The starting design is an antibody Fv set against an antibiotic biosynthesis monooxygenase from Pseudomonadota. Every structure and outcome here comes from computation, not experiment.

The target sequence: MIAVIATITLREHSRDAFLQRMKQLVPLVLEEEGCIEYGPYIDIDAPAGKFDQDANSVIMIERWESEAHLQAHSVAAHMQAYRQDVACWVVSVSLRVLEQA

The starting heavy and light chains: VH: QVQLVQSGAEVKKPGSSVKVSCKASGGTISRYPVSWVRQAPGQGLEWMGWILPVYDFENYAQKFQGRVIITADESSNTAYMELNSLKSEDTAVYYCAKNEYNDYSSSSSSSPRRTYIWGQGTMVTVSS VL: DIVLTQTPLSLPVSLGDQASISCRSSQSAELSDGVNYLHWYLQKPGQSPKLLIYKASNRASGVPDRFSGSGSGTDFTLKISRVEAEDLGVYFCSQLTESYQITFGAGTKLELK

Co-folded model of the target and the binder:
Amino acid sequence: MIAVIATITLREHSRDAFLQRMKQLVPLVLEEEGCIEYGPYIDIDAPAGKFDQDANSVIMIERWESEAHLQAHSVAAHMQAYRQDVACWVVSVSLRVLEQA
Amino acid sequence: QVQLVQSGAEVKKPGSSVKVSCKASGGTISRYPVSWVRQAPGQGLEWMGWILPVYDFENYAQKFQGRVIITADESSNTAYMELNSLKSEDTAVYYCAKNEYNDYSSSSSSSPRRTYIWGQGTMVTVSS
Amino acid sequence: DIVLTQTPLSLPVSLGDQASISCRSSQSAELSDGVNYLHWYLQKPGQSPKLLIYKASNRASGVPDRFSGSGSGTDFTLKISRVEAEDLGVYFCSQLTESYQITFGAGTKLELK
Repeated sequence: MIAVIATITLREHSRDAFLQRMKQLVPLVLEEEGCIEYGPYIDIDAPAGKFDQDANSVIMIERWESEAHLQAHSVAAHMQAYRQDVACWVVSVSLRVLEQA
Repeated sequence: QVQLVQSGAEVKKPGSSVKVSCKASGGTISRYPVSWVRQAPGQGLEWMGWILPVYDFENYAQKFQGRVIITADESSNTAYMELNSLKSEDTAVYYCAKNEYNDYSSSSSSSPRRTYIWGQGTMVTVSS
Repeated sequence: DIVLTQTPLSLPVSLGDQASISCRSSQSAELSDGVNYLHWYLQKPGQSPKLLIYKASNRASGVPDRFSGSGSGTDFTLKISRVEAEDLGVYFCSQLTESYQITFGAGTKLELK
């Protein structure tokens, strides 16, 4: 079992549109083989300075049964379609693939 | 294991509305879609729509668009289906169902442990 | 709209017989990840449906090995190698689409001769 943290940096004023598109993707990913958890998160509303915050980011928190399942996910056509649809909103993606310590 | 428990049977008049509840125990409804499916007496199964509670995303079968409202309350771990403008042909058993990925099972199997869990059903009778 | 056609609609058997139930789809159940999102359920009288086979050929937890699923694309089969009394009821196939829409077949009633 592996965990994935993807930090998606978005253009200013793009996050709502990005999240709307993500609502169409997430249910399909949750049906994939080996997908244990998959979904987008944003920072909580908190007093200034209490936590790091970025209004232009979305963090994907994922759990997959194996690296092979994650690889199959990465090449799925619904993932390719999603990347095309969101490309105009995305500045960068930082991906970390993690094992239990 | 997750179990789904639905509200009790209801008798309704034509033109009224019904709201059926589906409470999960042994797990959360939040991360996977919850579907609503109905079955008229002696008939097959008819999918109505689903909700993904954590993101409040819902989708409906075209037949029910405009008459069905599917919601969820994550704090009570409960999904709801409301059907409006009831007609006699809406007499059916209404089920909630969800995807379940069981990661508590033995890891000796190479097969993932995915299942679809159904509630016990709620009979809704629409009669004059 | 996807149509799932199950045959036969009624299947009379004797205990110990083999049984075979067909589900044919008007649209391929194979999604873009190469997986067939075609499931089989058993509904016993007075009960809710229970999953037997998911994604064409995978037995759900606790399902006996006398049940097997096969097929791909538009044509799928559920087989029971030796029918037992507890297997009687109505069998449904279901299909998930790329737009996360769900369709059911009309059902096949497995019943004693």

Numbering runs sequentially along each chain. Heavy CDR-H2 lies along the target helix carrying K23, V26 and P27, while CDR-H1 reaches target L30 and the stretch from C35 to E37. Heavy CDR-H3 and the light chain close around target E31, and light CDR-L1 extends to target A77 and H78. This design is the initial running best.

The first mutant is heavy Y32I with light S32V, and the predicted verdict is neutral. Heavy Y32 rests on target L30 and hydrogen bonds to the backbone of C35 and I36, whereas isoleucine makes no lasting contact. Light V32 trades target A77 and H78 for A76. New packing by heavy P33, W50 and Y55 may offset the losses.

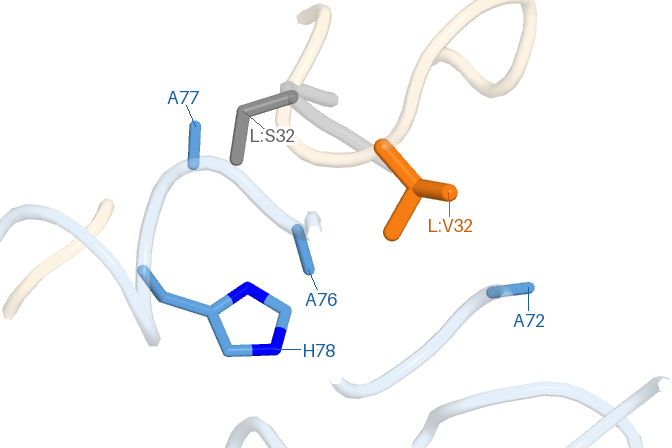
Light S32V near target A76, A77 and H78, with the old side chain gray, the new one orange and target residues blue. Only one of the repeated predictions is pictured each time, with dashes for its possible hydrogen bonds; some don't hold up in repeat predictions, and the text doesn't count them.

Where heavy Y32K/F57L is made, predicted affinity slips. The tyrosine's backbone bonds and the phenylalanine's packing on target K23 are both at stake, but the mutant has no reliable modelled placement, so contacts cannot say which substitution matters.

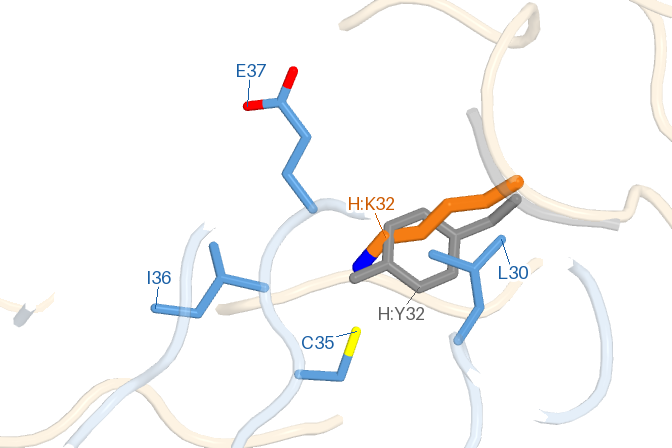
Heavy Y32K beside target L30, C35, I36 and E37.

The heavy Y32R/R114L mutant is predicted to bind more tightly and becomes the running best. Heavy R32 keeps the tyrosine's contacts and adds a hydrogen bond to the target L30 backbone, a natural job for arginine's several donors. Heavy L114 gives up bonds to the backbone of target L30, E32 and C35 and packs on E31 instead. Nearby, heavy R31 exchanges its salt bridge with target E37 for a hydrogen bond to Y41. The credit belongs to the pair.

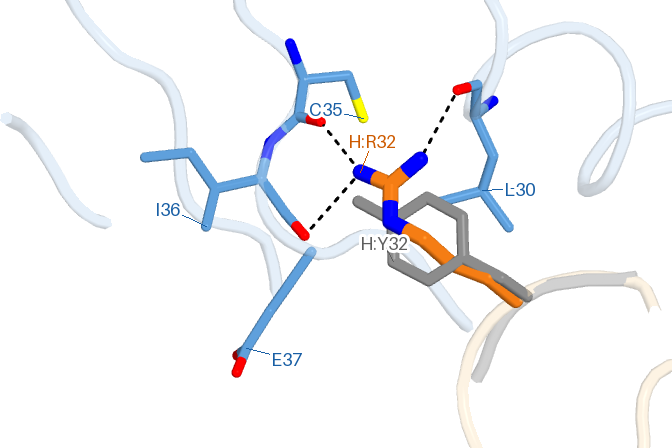
Heavy Y32R beside target L30, C35, I36 and E37.

If you make heavy F57N, predicted binding stays put. The CDR-H2 ring that leans on target K23 gives way to an amide bonded to that residue's backbone, apparently an even trade. The phenylalanine stays.

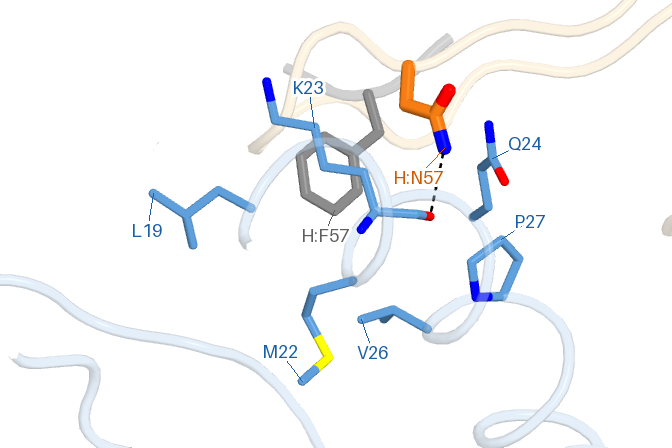
Heavy F57N near target M22, K23, Q24 and V26.

With heavy E100V/P112S, the modelled complex strengthens, and both CDR-H3 substitutions carry forward. The contacts explain little: heavy position 100 has no consistent partner before or after, and heavy S112 only grazes target E33. Removing a negative charge near an acidic surface could help, as could freeing the loop from a proline.

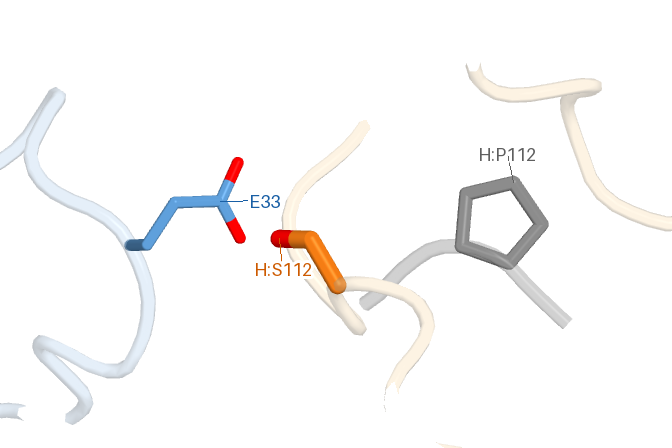
Heavy P112S near target E33.

For heavy L114F, the computed verdict is a loss. Leucine sits against target E31, while phenylalanine merely brushes L30 and E31. The rigid ring probably cannot settle into the same space.

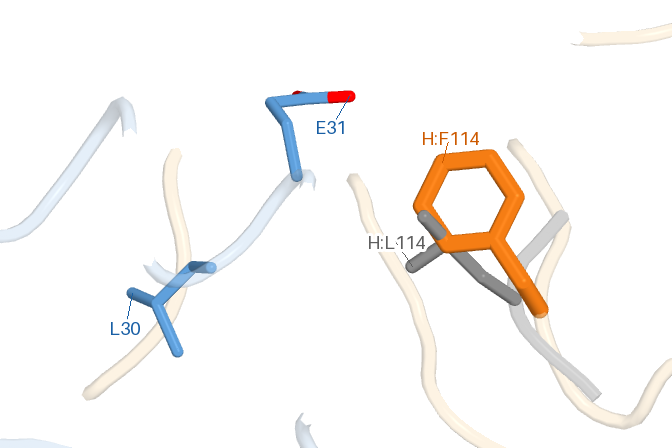
Heavy L114F beside target L30 and E31.

Where heavy F57W is made, predicted affinity climbs steeply, giving a new running best. Phenylalanine touches target K23 and Q24, while tryptophan spreads over M22, K23 and V26. Its broader ring seems well suited to this largely nonpolar face of the helix. Elsewhere, heavy R113 gains packing on target E65, and light CDR-L1 adds contacts with A77 and H78.

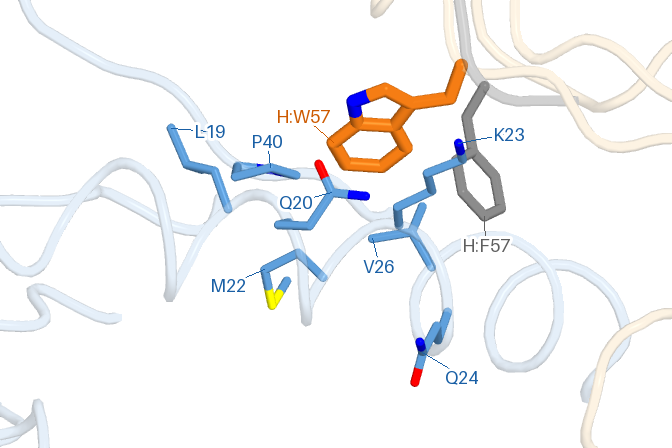
Heavy F57W among target M22, K23, Q24 and V26.

The heavy Y55W/R113K mutant is expected to bind about as tightly as the running best and is set aside. Both substitutions preserve their chemistry. Like tyrosine, heavy W55 covers target G39 and P40 and hydrogen bonds to the P40 backbone. Like arginine, heavy K113 forms a salt bridge with target E65.

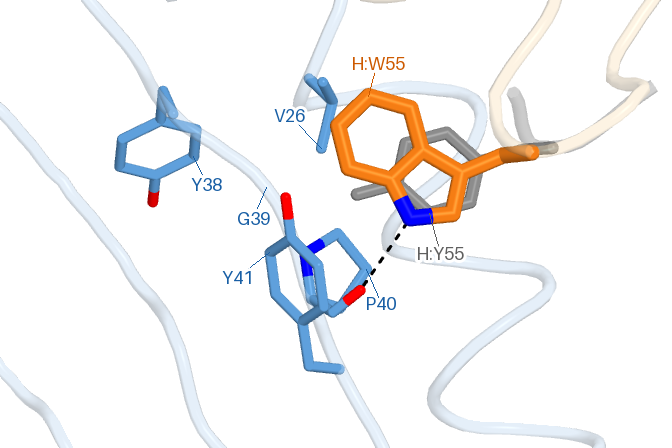
Heavy Y55W near target V26, G39, P40 and Y41.

If you make heavy R31P, predicted binding drops sharply. Arginine's hydrogen bond to target Y41 disappears, and proline scarcely reaches L30. Heavy Y55, N99 and R113 also lose contacts, which suggests that proline's constrained backbone disturbs the fit beyond CDR-H1.

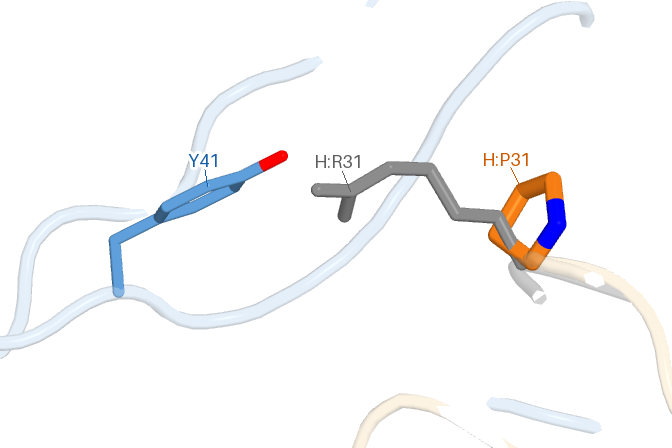
Heavy R31P near target Y41.

With heavy L52R/S112A, the modelled complex weakens greatly, and no dependable binding arrangement emerges. In the running best, heavy L52 packs on target L30 and heavy S112 hydrogen bonds to E33. A long charged side chain may crowd the nonpolar patch, and alanine has no hydroxyl to offer, but the effects cannot be separated.

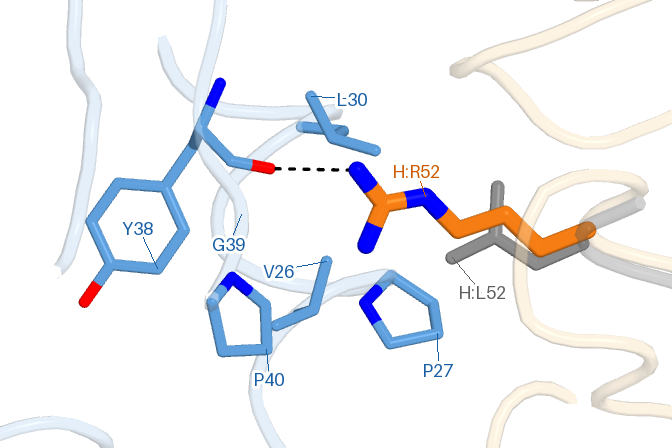
Heavy L52R near target V26, P27, L30 and P40.

For heavy W57E with light L96K, the computed verdict is a large loss. Heavy E57 still touches target K23 and bonds to Q20, but leaves M22 and V26. Light K96 turns packing on target E31 into a salt bridge. The new polar contacts apparently cannot replace the nonpolar ones, though either substitution could contribute to the drop.

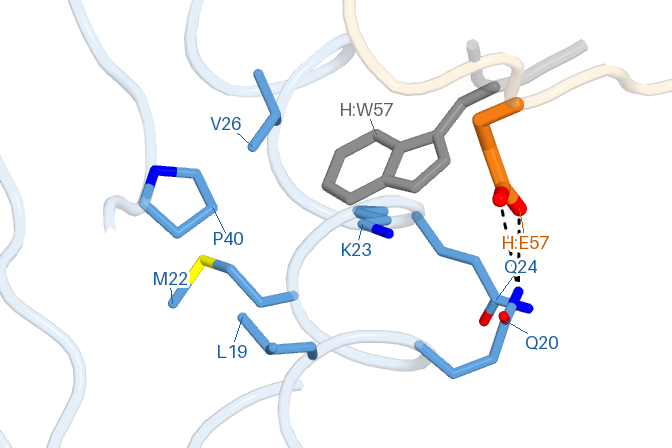
Heavy W57E among target Q20, M22, K23 and V26.

Where light Y37H is made, predicted affinity is preserved. Either ring rests against target E31, so the smaller one seems sufficient at this CDR-L1 position. With nothing gained, tyrosine remains.

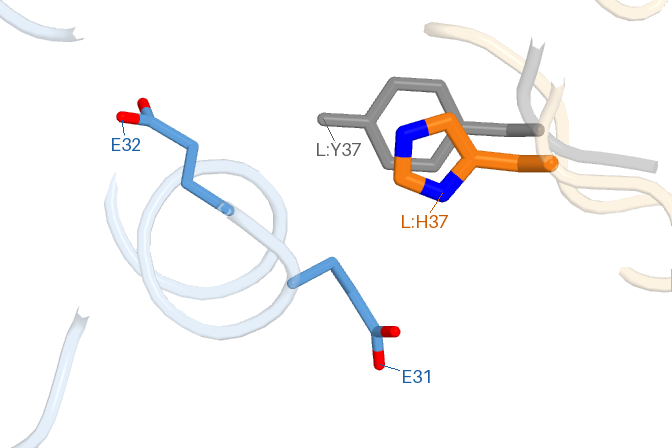
Light Y37H beside target E31 and E32.

The heavy Y55F mutant is predicted to bind less tightly than the running best. Phenylalanine still covers target G39 and P40 but cannot hydrogen bond to the P40 backbone. Tyrosine and tryptophan both can, which points to a need for a donor on the ring.

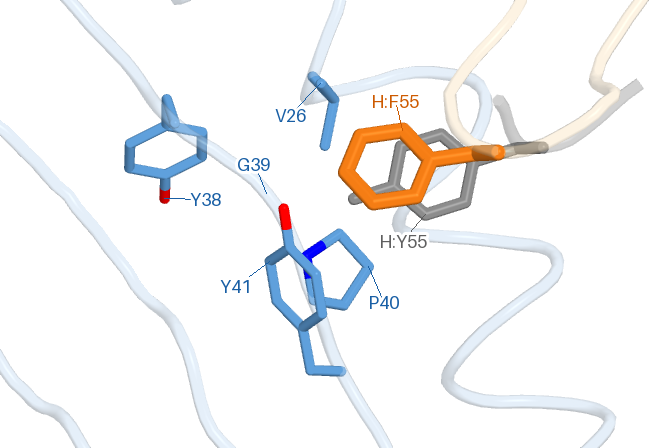
Heavy Y55F near target V26, G39, P40 and Y41.

If you make heavy Y101N with light K55H, predicted binding goes down. Heavy Y101 packs on target I36 and E65 and bonds to E65, whereas the shorter asparagine reaches only the C35 backbone. Light H55 keeps the bond to the target E31 backbone but loses lysine's packing and salt bridge with E33. Each gives up a grip on a glutamate, so either may be responsible.

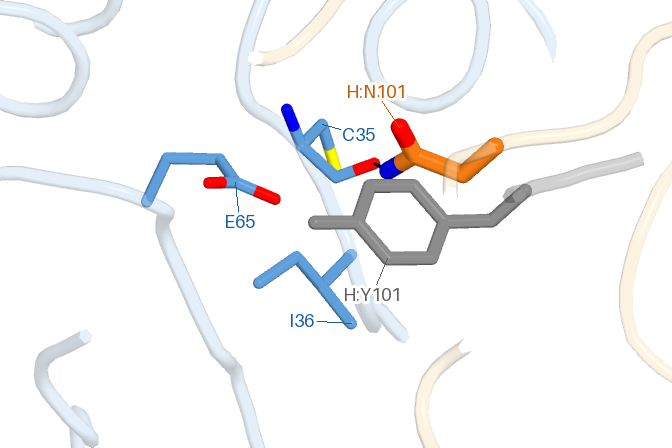
Heavy Y101N near target C35, I36 and E65.

With heavy L114Q, the modelled complex holds about as before, and leucine stays. Glutamine trades packing on target E31 for bonds to the backbone of L30, E32 and C35, just as the original arginine had. Meanwhile heavy N99 loses its bond to target L30, and heavy R113 its salt bridge with E65. The site seems to accept a flexible side chain, polar or not.

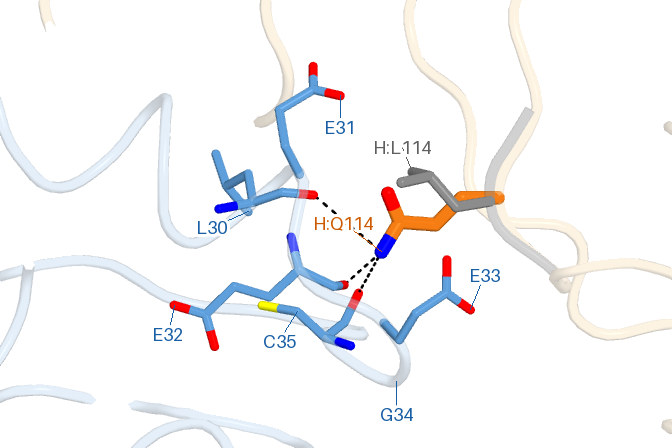
Heavy L114Q beside target L30, E31, E32 and C35.

The best design overall carries heavy Y32R/F57W/E100V/P112S/R114L and an unchanged light chain. It has a confidently modelled interface and is predicted to bind far better than the start.

Its sequences: VH: QVQLVQSGAEVKKPGSSVKVSCKASGGTISRRPVSWVRQAPGQGLEWMGWILPVYDWENYAQKFQGRVIITADESSNTAYMELNSLKSEDTAVYYCAKNVYNDYSSSSSSSSRLTYIWGQGTMVTVSS VL: DIVLTQTPLSLPVSLGDQASISCRSSQSAELSDGVNYLHWYLQKPGQSPKLLIYKASNRASGVPDRFSGSGSGTDFTLKISRVEAEDLGVYFCSQLTESYQITFGAGTKLELK

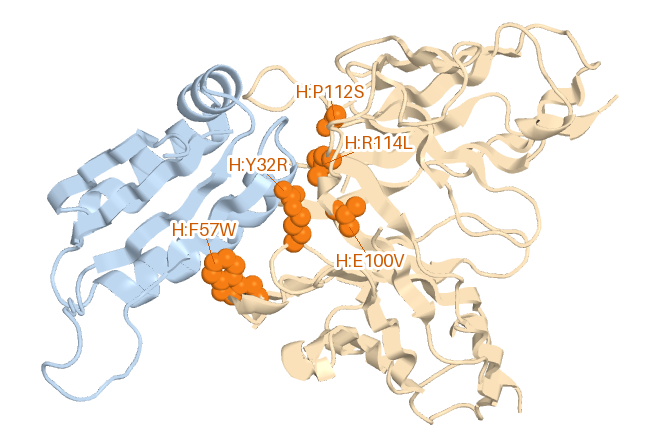
The whole final complex, with the target pale blue, the binder pale orange and side chains that differ from the start as orange spheres.

The predictions favor broad nonpolar cover for the target helix, above all tryptophan at heavy 57 over M22, K23 and V26, with heavy W50 on P27 and heavy L52 on L30. Exposed target backbone suits hydrogen bond donors: arginine at heavy 32 for L30, C35 and I36, and a donor-bearing ring at heavy 55 for P40. Heavy R31 is worth keeping for target Y41.

Around the target's glutamates, the models favor donors and positive charge, with heavy Y101 and a basic heavy 113 at E65, and light K55 and heavy S112 at E33. Target E31 stays enclosed by heavy N99 and Y116 and light Y37, L96 and Y100, with leucine or glutamine at heavy 114.

The predictions argue against proline at heavy 31 and phenylalanine at heavy 55 or 114. More tentatively, since these were only tried in pairs, they discourage charged side chains in place of heavy L52, heavy W57 or light L96, and shortening heavy Y101 or light K55.